Target: PKD domain-containing protein from Hymenobacter ginkgonis, possibly one domain of it, numbered sequentially: TTSTTLVGSATDADGTISSYTWSQVSGPNTATFSSKTVAVPTISGLAVGNYIFSLVATDNLGLASQPAQVTVSVDQVGVS
Starting binder, a nanobody (VHH), also numbered sequentially: QVQLQESGGGLVQAGGSLRLSCAASGSISSFIEWGWYRQAPGKQRELVAAIDSGGNIDYANSVKGRFTISRDNAANTVYLQMNSLKPEDTAVYYCNVQWPESKLNIRIYWGQGTQVTVSS

The two are predicted to dock like this:
Amino acid sequence: TTSTTLVGSATDADGTISSYTWSQVSGPNTATFSSKTVAVPTISGLAVGNYIFSLVATDNLGLASQPAQVTVSVDQVGVS
Amino acid sequence: QVQLQESGGGLVQAGGSLRLSCAASGSISSFIEWGWYRQAPGKQRELVAAIDSGGNIDYANSVKGRFTISRDNAANTVYLQMNSLKPEDTAVYYCNVQWPESKLNIRIYWGQGTQVTVSS
């Protein structure tokens, strides 16, 4: 199965992020996360199609960020 | 935008060697991962070998010591040298490249596949 690594991008440059929460918004199937709570999870089980994932970062004060969306587009591009 | 041209497959006797090539057209200078997967009849597609832009390499346990992945940046090509081939290596081999089109957009491209058949 196809896998890739998602890289969490925080809007807070000083590194005050205390936790991450990943979820899948849409896609042709349900991808498998290595962990939904780390900055850089691996996702696997990807089929051809477009995936949208959401990341919420929570700071050290318990305040959650606005969700950031990450797209993963899987295409068949070779020609026979 | 990116096209992948796979070559080098074919029929070979057990113990033999083949070298697969995956040439990309288009710009992929900042790829996350570029490598090879394979799918045998009735099986799920599995990773064989992949290399990232920093030169880190991952191999499936079943091919370690027999297969070597390498990259030619000038030719925009990734190679898979397959030695000591076994009938179990029979599969369609797919080139796969992953790159961060932007910070929030990852593109994953699959080639059309090339058949490798290892006869006993």
């Amino acid at each position: 199965t196809t896998s890739t690594t998602l890289v969490g991008s925080a809007t807070d440059a000083d590194g005050t992020i205390s936790s991450y929460t990943w979820s899948q918004v849409s896609g042709p199937n349900t991808a498998t996360f290595s962990s939904k709570t780390v900055a850089v999870p691996t996702i696997s089980g990807l089929a051809v199609g477009n995936y949208i994932f959401s990341l919420v970062a929570t700071d050290n004060l318990g305040l959650a960020s606005q969700p950031a969306q990450v797209t993963v587009s899987v295409d068949q591009v070779g020609v026979s | 935008q990116v096209q992948l041209q796979e070559s080098g497959g074919g029929l070979v006797q057990a113990g033999g060697s083949l070298r697969l090539s995956c040439a990309a057209s288009g710009s992929i200078s900042s790829f996350i991962e570029w490598g090879w997967y394979r799918q045998a009849p009735g099986k799920q597609r599995e990773l064989v070998a992949a290399i990232d832009s920093g030169g880190n390499i991952d191999y499936a346990n079943s091919v370690k010591g027999r297969f070597t992945i390498s990259r030619d940046n000038a030719a925009n090509t990734v190679y898979l040298q397959m030695n000591s081939l076994k009938p179990e290596d029979t599969a369609v081999y797919y080139c796969n490249v992953q790159w961060p089109e932007s910070k929030l957009n990852i593109r994953i491209y699959w080639g059309q596949g090339t058949q490798v058949t290892v006869s006993s």

Every structure and every binding outcome described here is computed, with a model generating the interfaces and a predictor judging them; none is a laboratory measurement.

## Variant 1: I32->L, I106->F, R107->I

This variant makes three replacements in the binder, one in CDR1 (I32->L) and two neighbors in CDR3 (I106->F and R107->I). It comes out far behind the parent sequence in the prediction, so the parent is kept. In the parent, I106 pairs backbone to backbone with target T71 and S73 and rests its side chain on V72. R107 lies against S73 and forms a salt bridge with D75, while I32 only grazes T4. The variant has no reliably placed interface, so its contacts cannot be compared one by one. The loss of arginine's charge opposite D75 may contribute, but the three replacements cannot be separated.

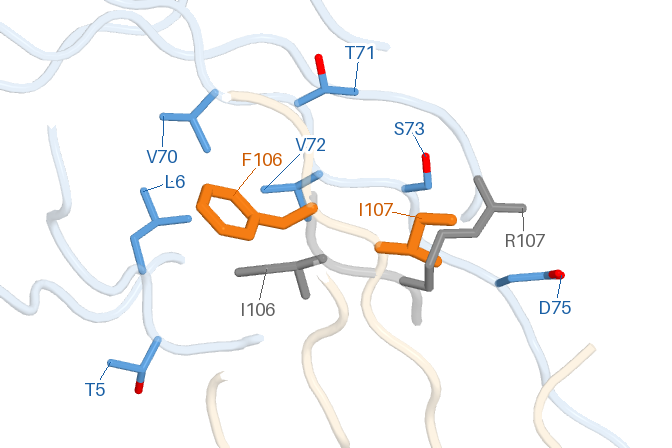
Close-up of I106->F and R107->I near target residues V72, S73 and D75, with the old side chains in gray, the new ones in orange and the target in blue. These views use one predicted model apiece and draw its polar contacts as dashes; only those that persist from model to model count as bonds in the text.

## Variant 2: P100->Y

A single replacement in CDR3 puts tyrosine where the binder has proline. The variant comes out ahead in the prediction and becomes the new parent sequence. P100 has no lasting contact with the target, whereas Y100 makes a light one with V7. Elsewhere some contacts disappear: L4 no longer rests on V77, Q112 leaves G78, and W110 loses its backbone hydrogen bond with G78. The gain belongs to this replacement, since nothing else changes. Tyrosine's larger aromatic side chain probably offers the target more surface than proline does, though one light contact is thin evidence for the improvement.

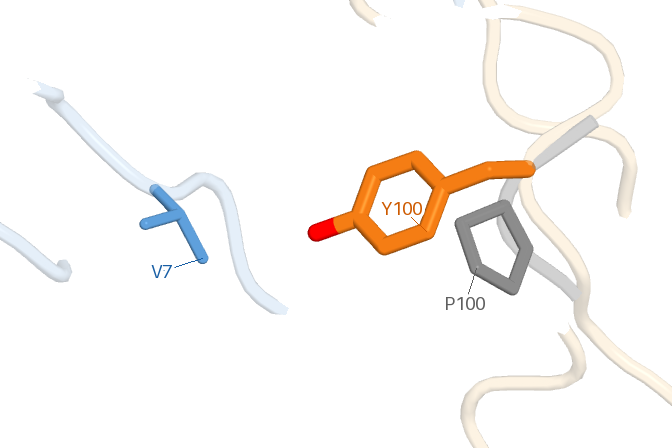
Close-up of P100->Y beside target residue V7.

## Variant 3: E101->R, L104->R

Two CDR3 positions receive arginine, one replacing an acid and the other a leucine. Together they put the variant ahead of the parent sequence in the prediction, and both are carried forward. Residue 101 has no lasting target contact before or after. At 104, the backbone pairing with T71 survives the replacement, and the arginine side chain adds a hydrogen bond to S9 and packing against V70. The framework contacts from L4 to V77 and from Q112 to G78 also return. A plausible reason is that arginine is long enough to cover V70 and polar enough to bond with S9. Still, the variant does not show how much each replacement contributes.

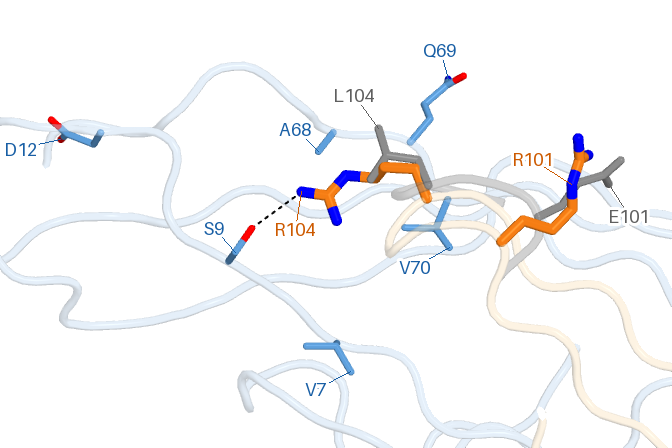
Close-up of L104->R and E101->R, with target residues S9 and V70 among those drawn.

## Variant 4: R104->H, R107->H

Histidine replaces arginine at two CDR3 positions. The variant comes out behind in the prediction, and the parent sequence stands. R104 loses its side-chain bond to S9 and its packing on V70, keeping only backbone hydrogen bonding with T71. At 107, arginine's hydrogen bond to S73 gives way to packing on S73 and a hydrogen bond to D75, so that position still engages the target. L4 also leaves V77. Histidine is shorter than arginine, which may explain the lost reach at 104, but the two replacements are tested only together.

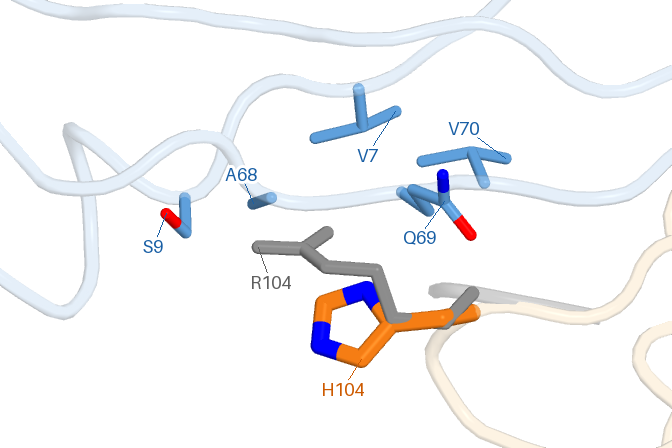
Close-up of R104->H near target residues S9 and V70.

## Variant 5: I106->L, Y109->F

Here one CDR3 aliphatic residue replaces another, and a nearby tyrosine loses its hydroxyl group. The prediction places this variant behind the parent sequence, which remains unchanged. L106 keeps the backbone pairing with T71 and S73 and the packing on V72, and it adds contact with T4. F109 rests on D75 and V77 just as Y109 does. The listed contacts therefore do not explain the result, and neither replacement can be singled out.

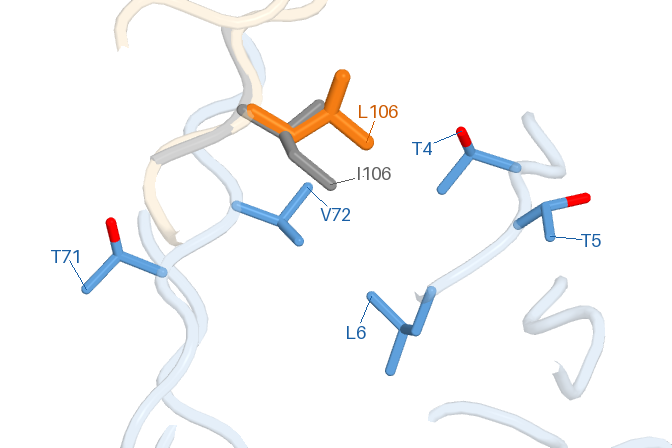
Close-up of I106->L near target residues T4 and V72.

## Variant 6: Y100->L, I108->V

Both replacements are in CDR3: leucine for the tyrosine at 100 and valine for the isoleucine at 108. The variant falls far behind in the prediction and is not carried forward. Y100, which in this parent sequence lightly touches T4 and T5, loses that contact as leucine. I108 packs against T2, T4, V72 and V74, while V108 reaches only V74; the backbone pairing with S73 and D75 is intact. Valine's smaller side chain probably fills the space among these residues less well, although the change at 100 may share the blame.

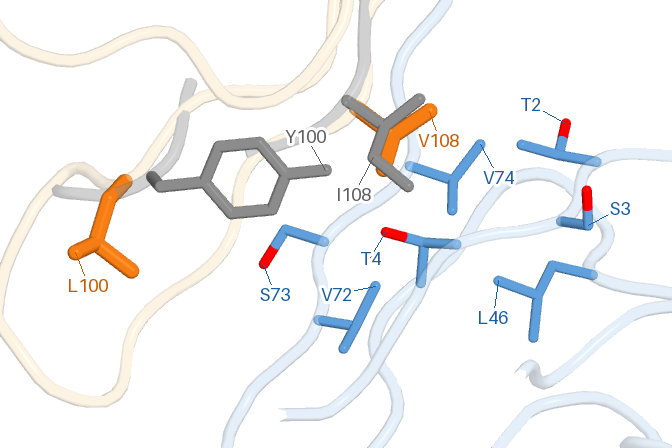
Close-up of I108->V and Y100->L, with target residues T2, T4, V72 and V74 among those drawn.

## Variant 7: R104->S, I106->Y, R107->Y

Three CDR3 side chains change at once, to one serine and two tyrosines. The result comes out behind in the prediction, leaving the parent sequence in place. S104 keeps backbone bonding to T71 but loses arginine's contacts with S9 and V70. Y106 gains ground, packing on L6, V70 and V72 and bonding through its side chain to the backbone of V7. Y107 packs on S73 but no longer hydrogen-bonds to it, and W110 loses its hydrogen bond to T2. More contact at 106 does not bring a better prediction overall; the small serine at 104 may be part of the cost.

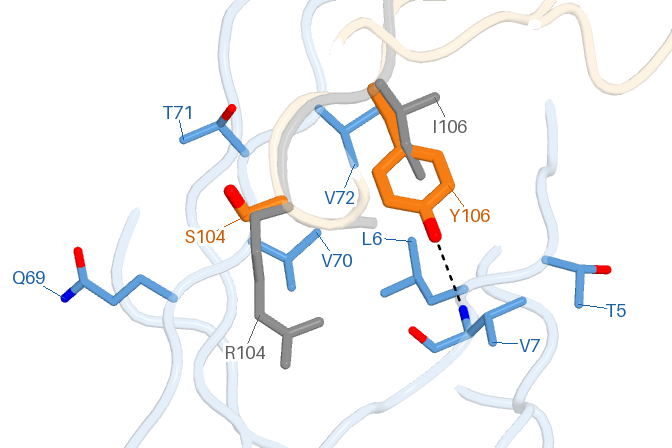
Close-up of I106->Y and R104->S, with target residues L6, V7, V70 and V72 among those drawn.

## Variant 8: Y100->E

Only CDR3 residue 100 changes, from tyrosine to glutamate. It comes out behind the parent sequence in the prediction, so tyrosine stays. The light contact of Y100 with T4 and T5 vanishes, and E100 finds no lasting partner. This replacement stands alone, so the drop can be assigned to it. The likely reason is that glutamate exchanges an aromatic surface for a charge with no partner here.

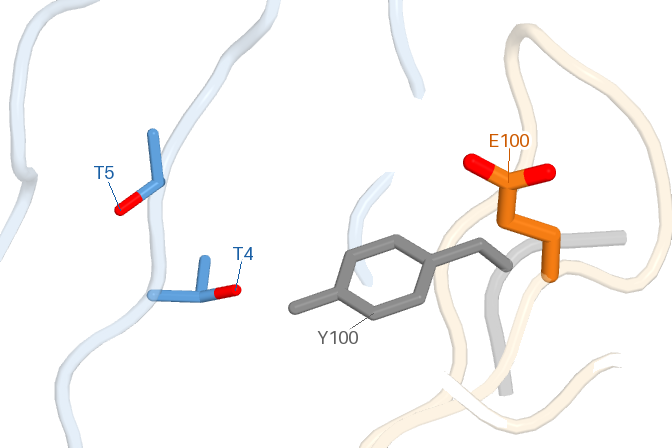
Close-up of Y100->E beside target residues T4 and T5.

## Variant 9: F31->L, N105->E, Y109->L

One replacement falls in CDR1 and two in CDR3. The variant comes out ahead in the prediction, and all three changes enter the parent sequence. Residue 31 has no lasting target contact as either phenylalanine or leucine. Residue 105 only brushes T71, whether asparagine or glutamate. The visible change is at 109, where leucine keeps tyrosine's packing on D75 and V77 and adds Q76, while Q112 loses its contact with G78. Flexible, nonpolar leucine may settle more closely against this stretch, but the improvement belongs to the set of three.

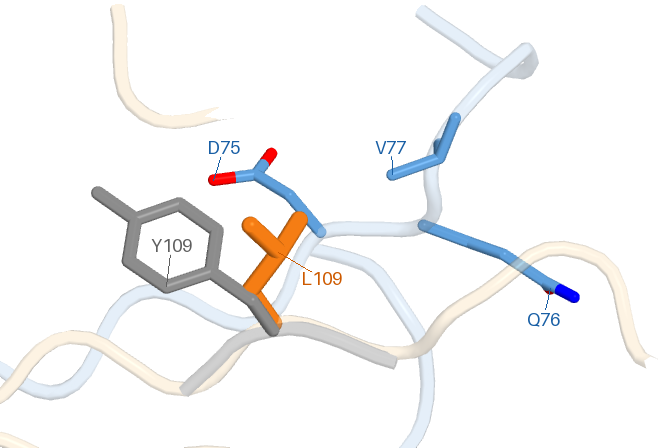
Close-up of Y109->L against target residues D75, Q76 and V77.

## Variant 10: I108->Y

A lone CDR3 replacement swaps isoleucine for the much larger tyrosine. The prediction puts the variant far behind, and I108 is retained. Tyrosine keeps the backbone pairing with S73 and D75 and the packing on V74. It loses T2, T4 and V72 and touches L46 instead. Around it, Q98 loses its side-chain bond to the backbone of S3, and W110 loses both its packing on T2 and its hydrogen bond there. Tyrosine is probably too bulky for the place isoleucine fills.

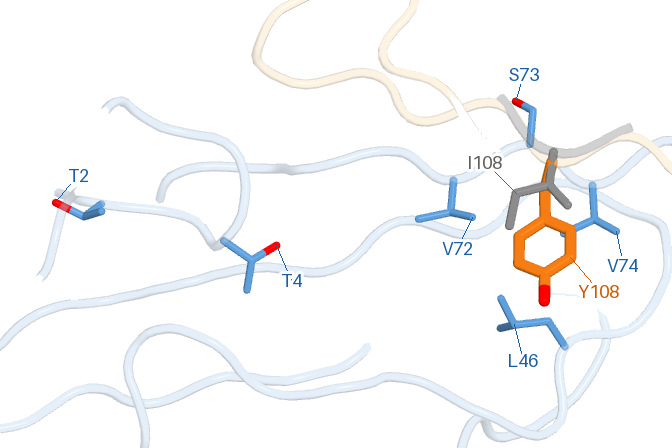
Close-up of I108->Y, with target residues T2, T4, L46 and V74 among those drawn.

## Variant 11: L109->P

Proline replaces leucine near the end of CDR3. This variant comes out behind in the prediction, and the parent sequence keeps its leucine. L109 packs on D75, Q76 and V77, whereas P109 only skims D75. The neighboring G111 also loses its backbone hydrogen bond to Q76. Proline is compact and rigid, which probably costs both the side-chain coverage and some of the local fit.

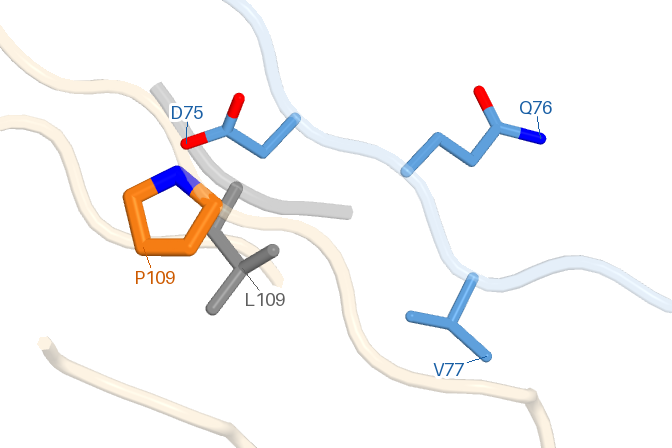
Close-up of L109->P beside target residues D75, Q76 and V77.

## Variant 12: R104->N, E105->Y, L109->R

Three CDR3 positions change, each to a polar or charged residue. The prediction sets the variant about level with the parent sequence, so nothing is carried forward. N104 keeps both the packing on V70 and the backbone pairing with T71. Y105 turns a faint touch on T71 into packing on T71 and S73, plus a hydrogen bond to S73. R109 gives up Q76 but forms a salt bridge with D75. Q112 regains G78, while W110 loses its hydrogen bond to T2. These gains and losses may roughly cancel, though a combined test cannot show that.

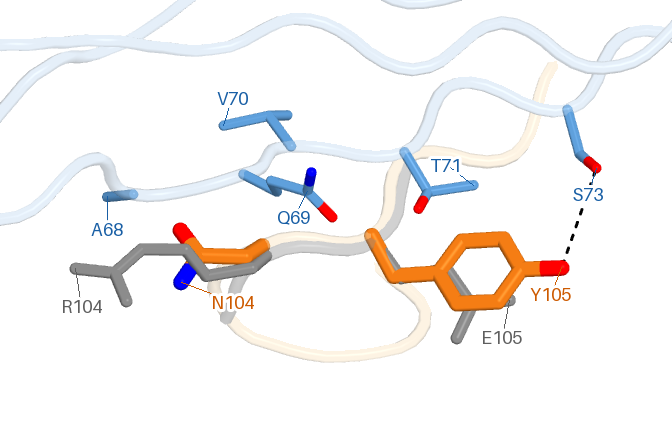
Close-up of R104->N and E105->Y near target residues V70, T71 and S73.

## Variant 13: E105->S, I106->F, L109->A

This variant introduces serine, phenylalanine and alanine at three CDR3 positions. It lands far behind in the prediction, and the parent sequence is unchanged. S105 forms a hydrogen bond to T71. F106 keeps its backbone pairing and widens its packing to L6, V7, V70 and V72, and framework residue Q5 gains contact with V79. A109, however, touches only V77, having lost D75 and Q76. Alanine's small side chain may account for part of the fall, but the contacts do not explain its size.

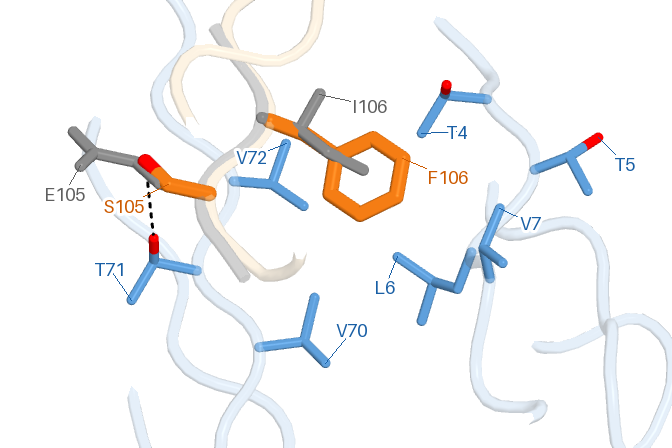
Close-up of I106->F and E105->S, with target residues L6, V70, T71 and V72 among those drawn.

## Variant 14: E105->D, I108->K, L109->I

Aspartate, lysine and isoleucine enter CDR3 together. The variant comes out behind in the prediction and is set aside. D105 still only brushes T71. K108 keeps the backbone pairing and V74 but loses T2, T4 and V72, and I109 loses Q76. The R107 salt bridge with D75 and the W110 hydrogen bond to T2 also go, while Y37 gains T2 and Q98 packs on T4. Lysine's charge is probably a poor match for the partly nonpolar surface under position 108, though the other two changes may matter too.

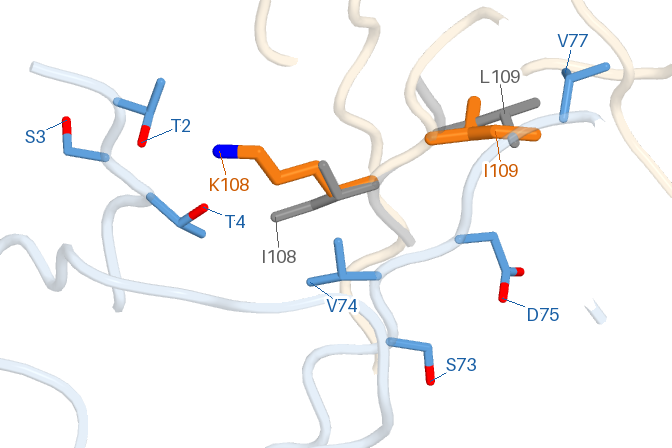
Close-up of I108->K and L109->I, with target residues T2, V74, D75 and V77 among those drawn.

## Variant 15: Y100->H, L109->M

Histidine replaces tyrosine at 100, and methionine replaces leucine at 109. In the prediction the variant is about even with the parent sequence, which is kept. H100 loses the light contact with V7. M109 holds on to D75 and Q76 but drops V77. Methionine, like leucine, is a sizable nonpolar residue, which may be why the exchange is tolerated.

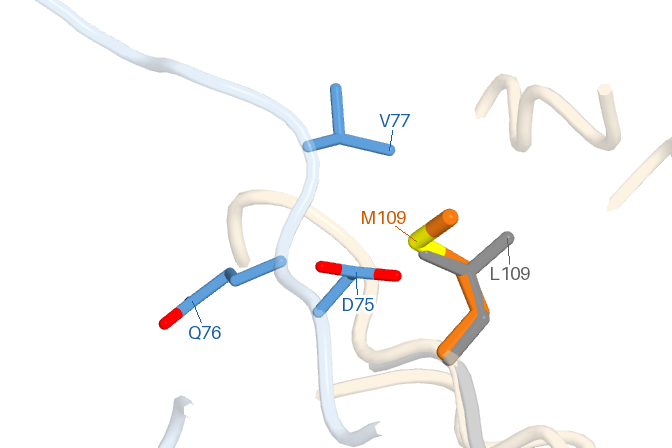
Close-up of L109->M beside target residues D75, Q76 and V77.

## Variant 16: R107->I

The final variant makes one CDR3 replacement, isoleucine for arginine. It neither gains nor loses noticeably in the prediction, and the parent sequence remains. R107 packs on S73 and forms a salt bridge with D75; I107 merely touches S73. Because the change is isolated, the salt bridge appears to add little to predicted binding in this setting.

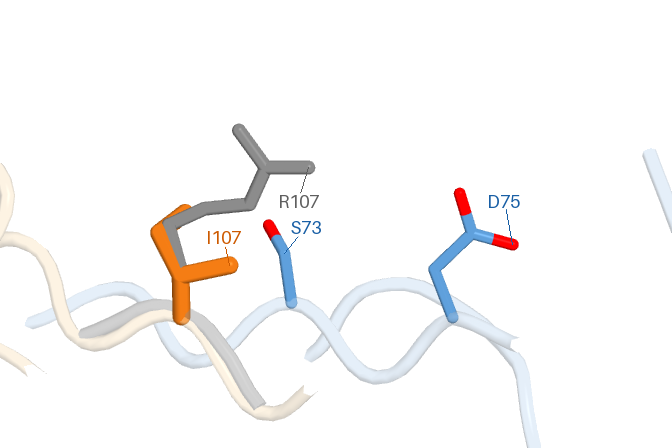
Close-up of R107->I beside target residues S73 and D75.

## The best design

The best design overall is the parent sequence established by variant 9. It comes out far ahead of the starting binder in the prediction and carries F31->L, P100->Y, E101->R, L104->R, N105->E and Y109->L.

Final binder: QVQLQESGGGLVQAGGSLRLSCAASGSISSLIEWGWYRQAPGKQRELVAAIDSGGNIDYANSVKGRFTISRDNAANTVYLQMNSLKPEDTAVYYCNVQWYRSKREIRILWGQGTQVTVSS

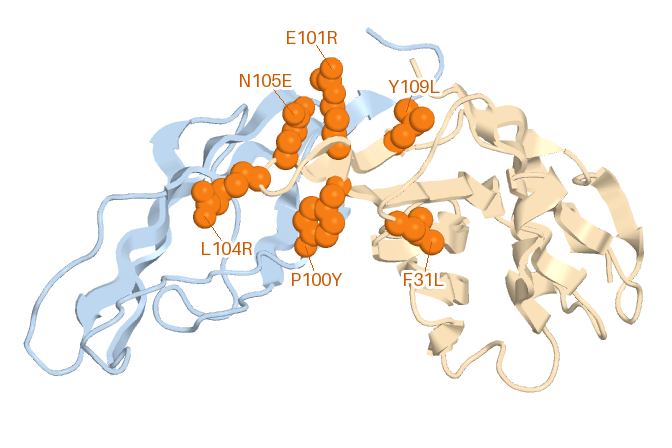
The whole final complex, with the target in pale blue, the binder in pale orange and the side chains that differ from the start as orange spheres.

## What this target wants from a binder

The predictions favor a CDR3 that pairs its backbone with target residues T71, S73 and D75 while its side chains cover the neighboring surface. That pairing alone is not enough, since several variants keep it and still fall behind.

Position 108 gives the clearest lesson. Isoleucine, which reaches T2, T4, V72 and V74, is favored; tyrosine alone is far worse, and valine and lysine fall behind in combinations. Isoleucine is also the safest choice at 106, where leucine, tyrosine and phenylalanine all appear in losing sets, though never alone.

At 109, the predictions favor a sizable, flexible nonpolar side chain over D75, Q76 and V77. Leucine arrives in a winning set, and methionine and arginine hold level in mixed ones. Proline is worse on its own, and alanine belongs to a set that falls far behind.

At 100, tyrosine beats both proline and glutamate in single replacements, despite its light contacts. At 104, arginine enters with a winning pair and can cover V70; asparagine is tolerated in a mixed set, while histidine and serine appear in losing ones. Position 107 is more permissive, since isoleucine alone matches arginine even without the salt bridge to D75. The separate effects of the changes at 31, 101 and 105 remain unresolved.

Above all, the predictions warn against disturbing isoleucine 108, putting proline at 109 or an acid at 100, and judging a replacement by its number of contacts alone.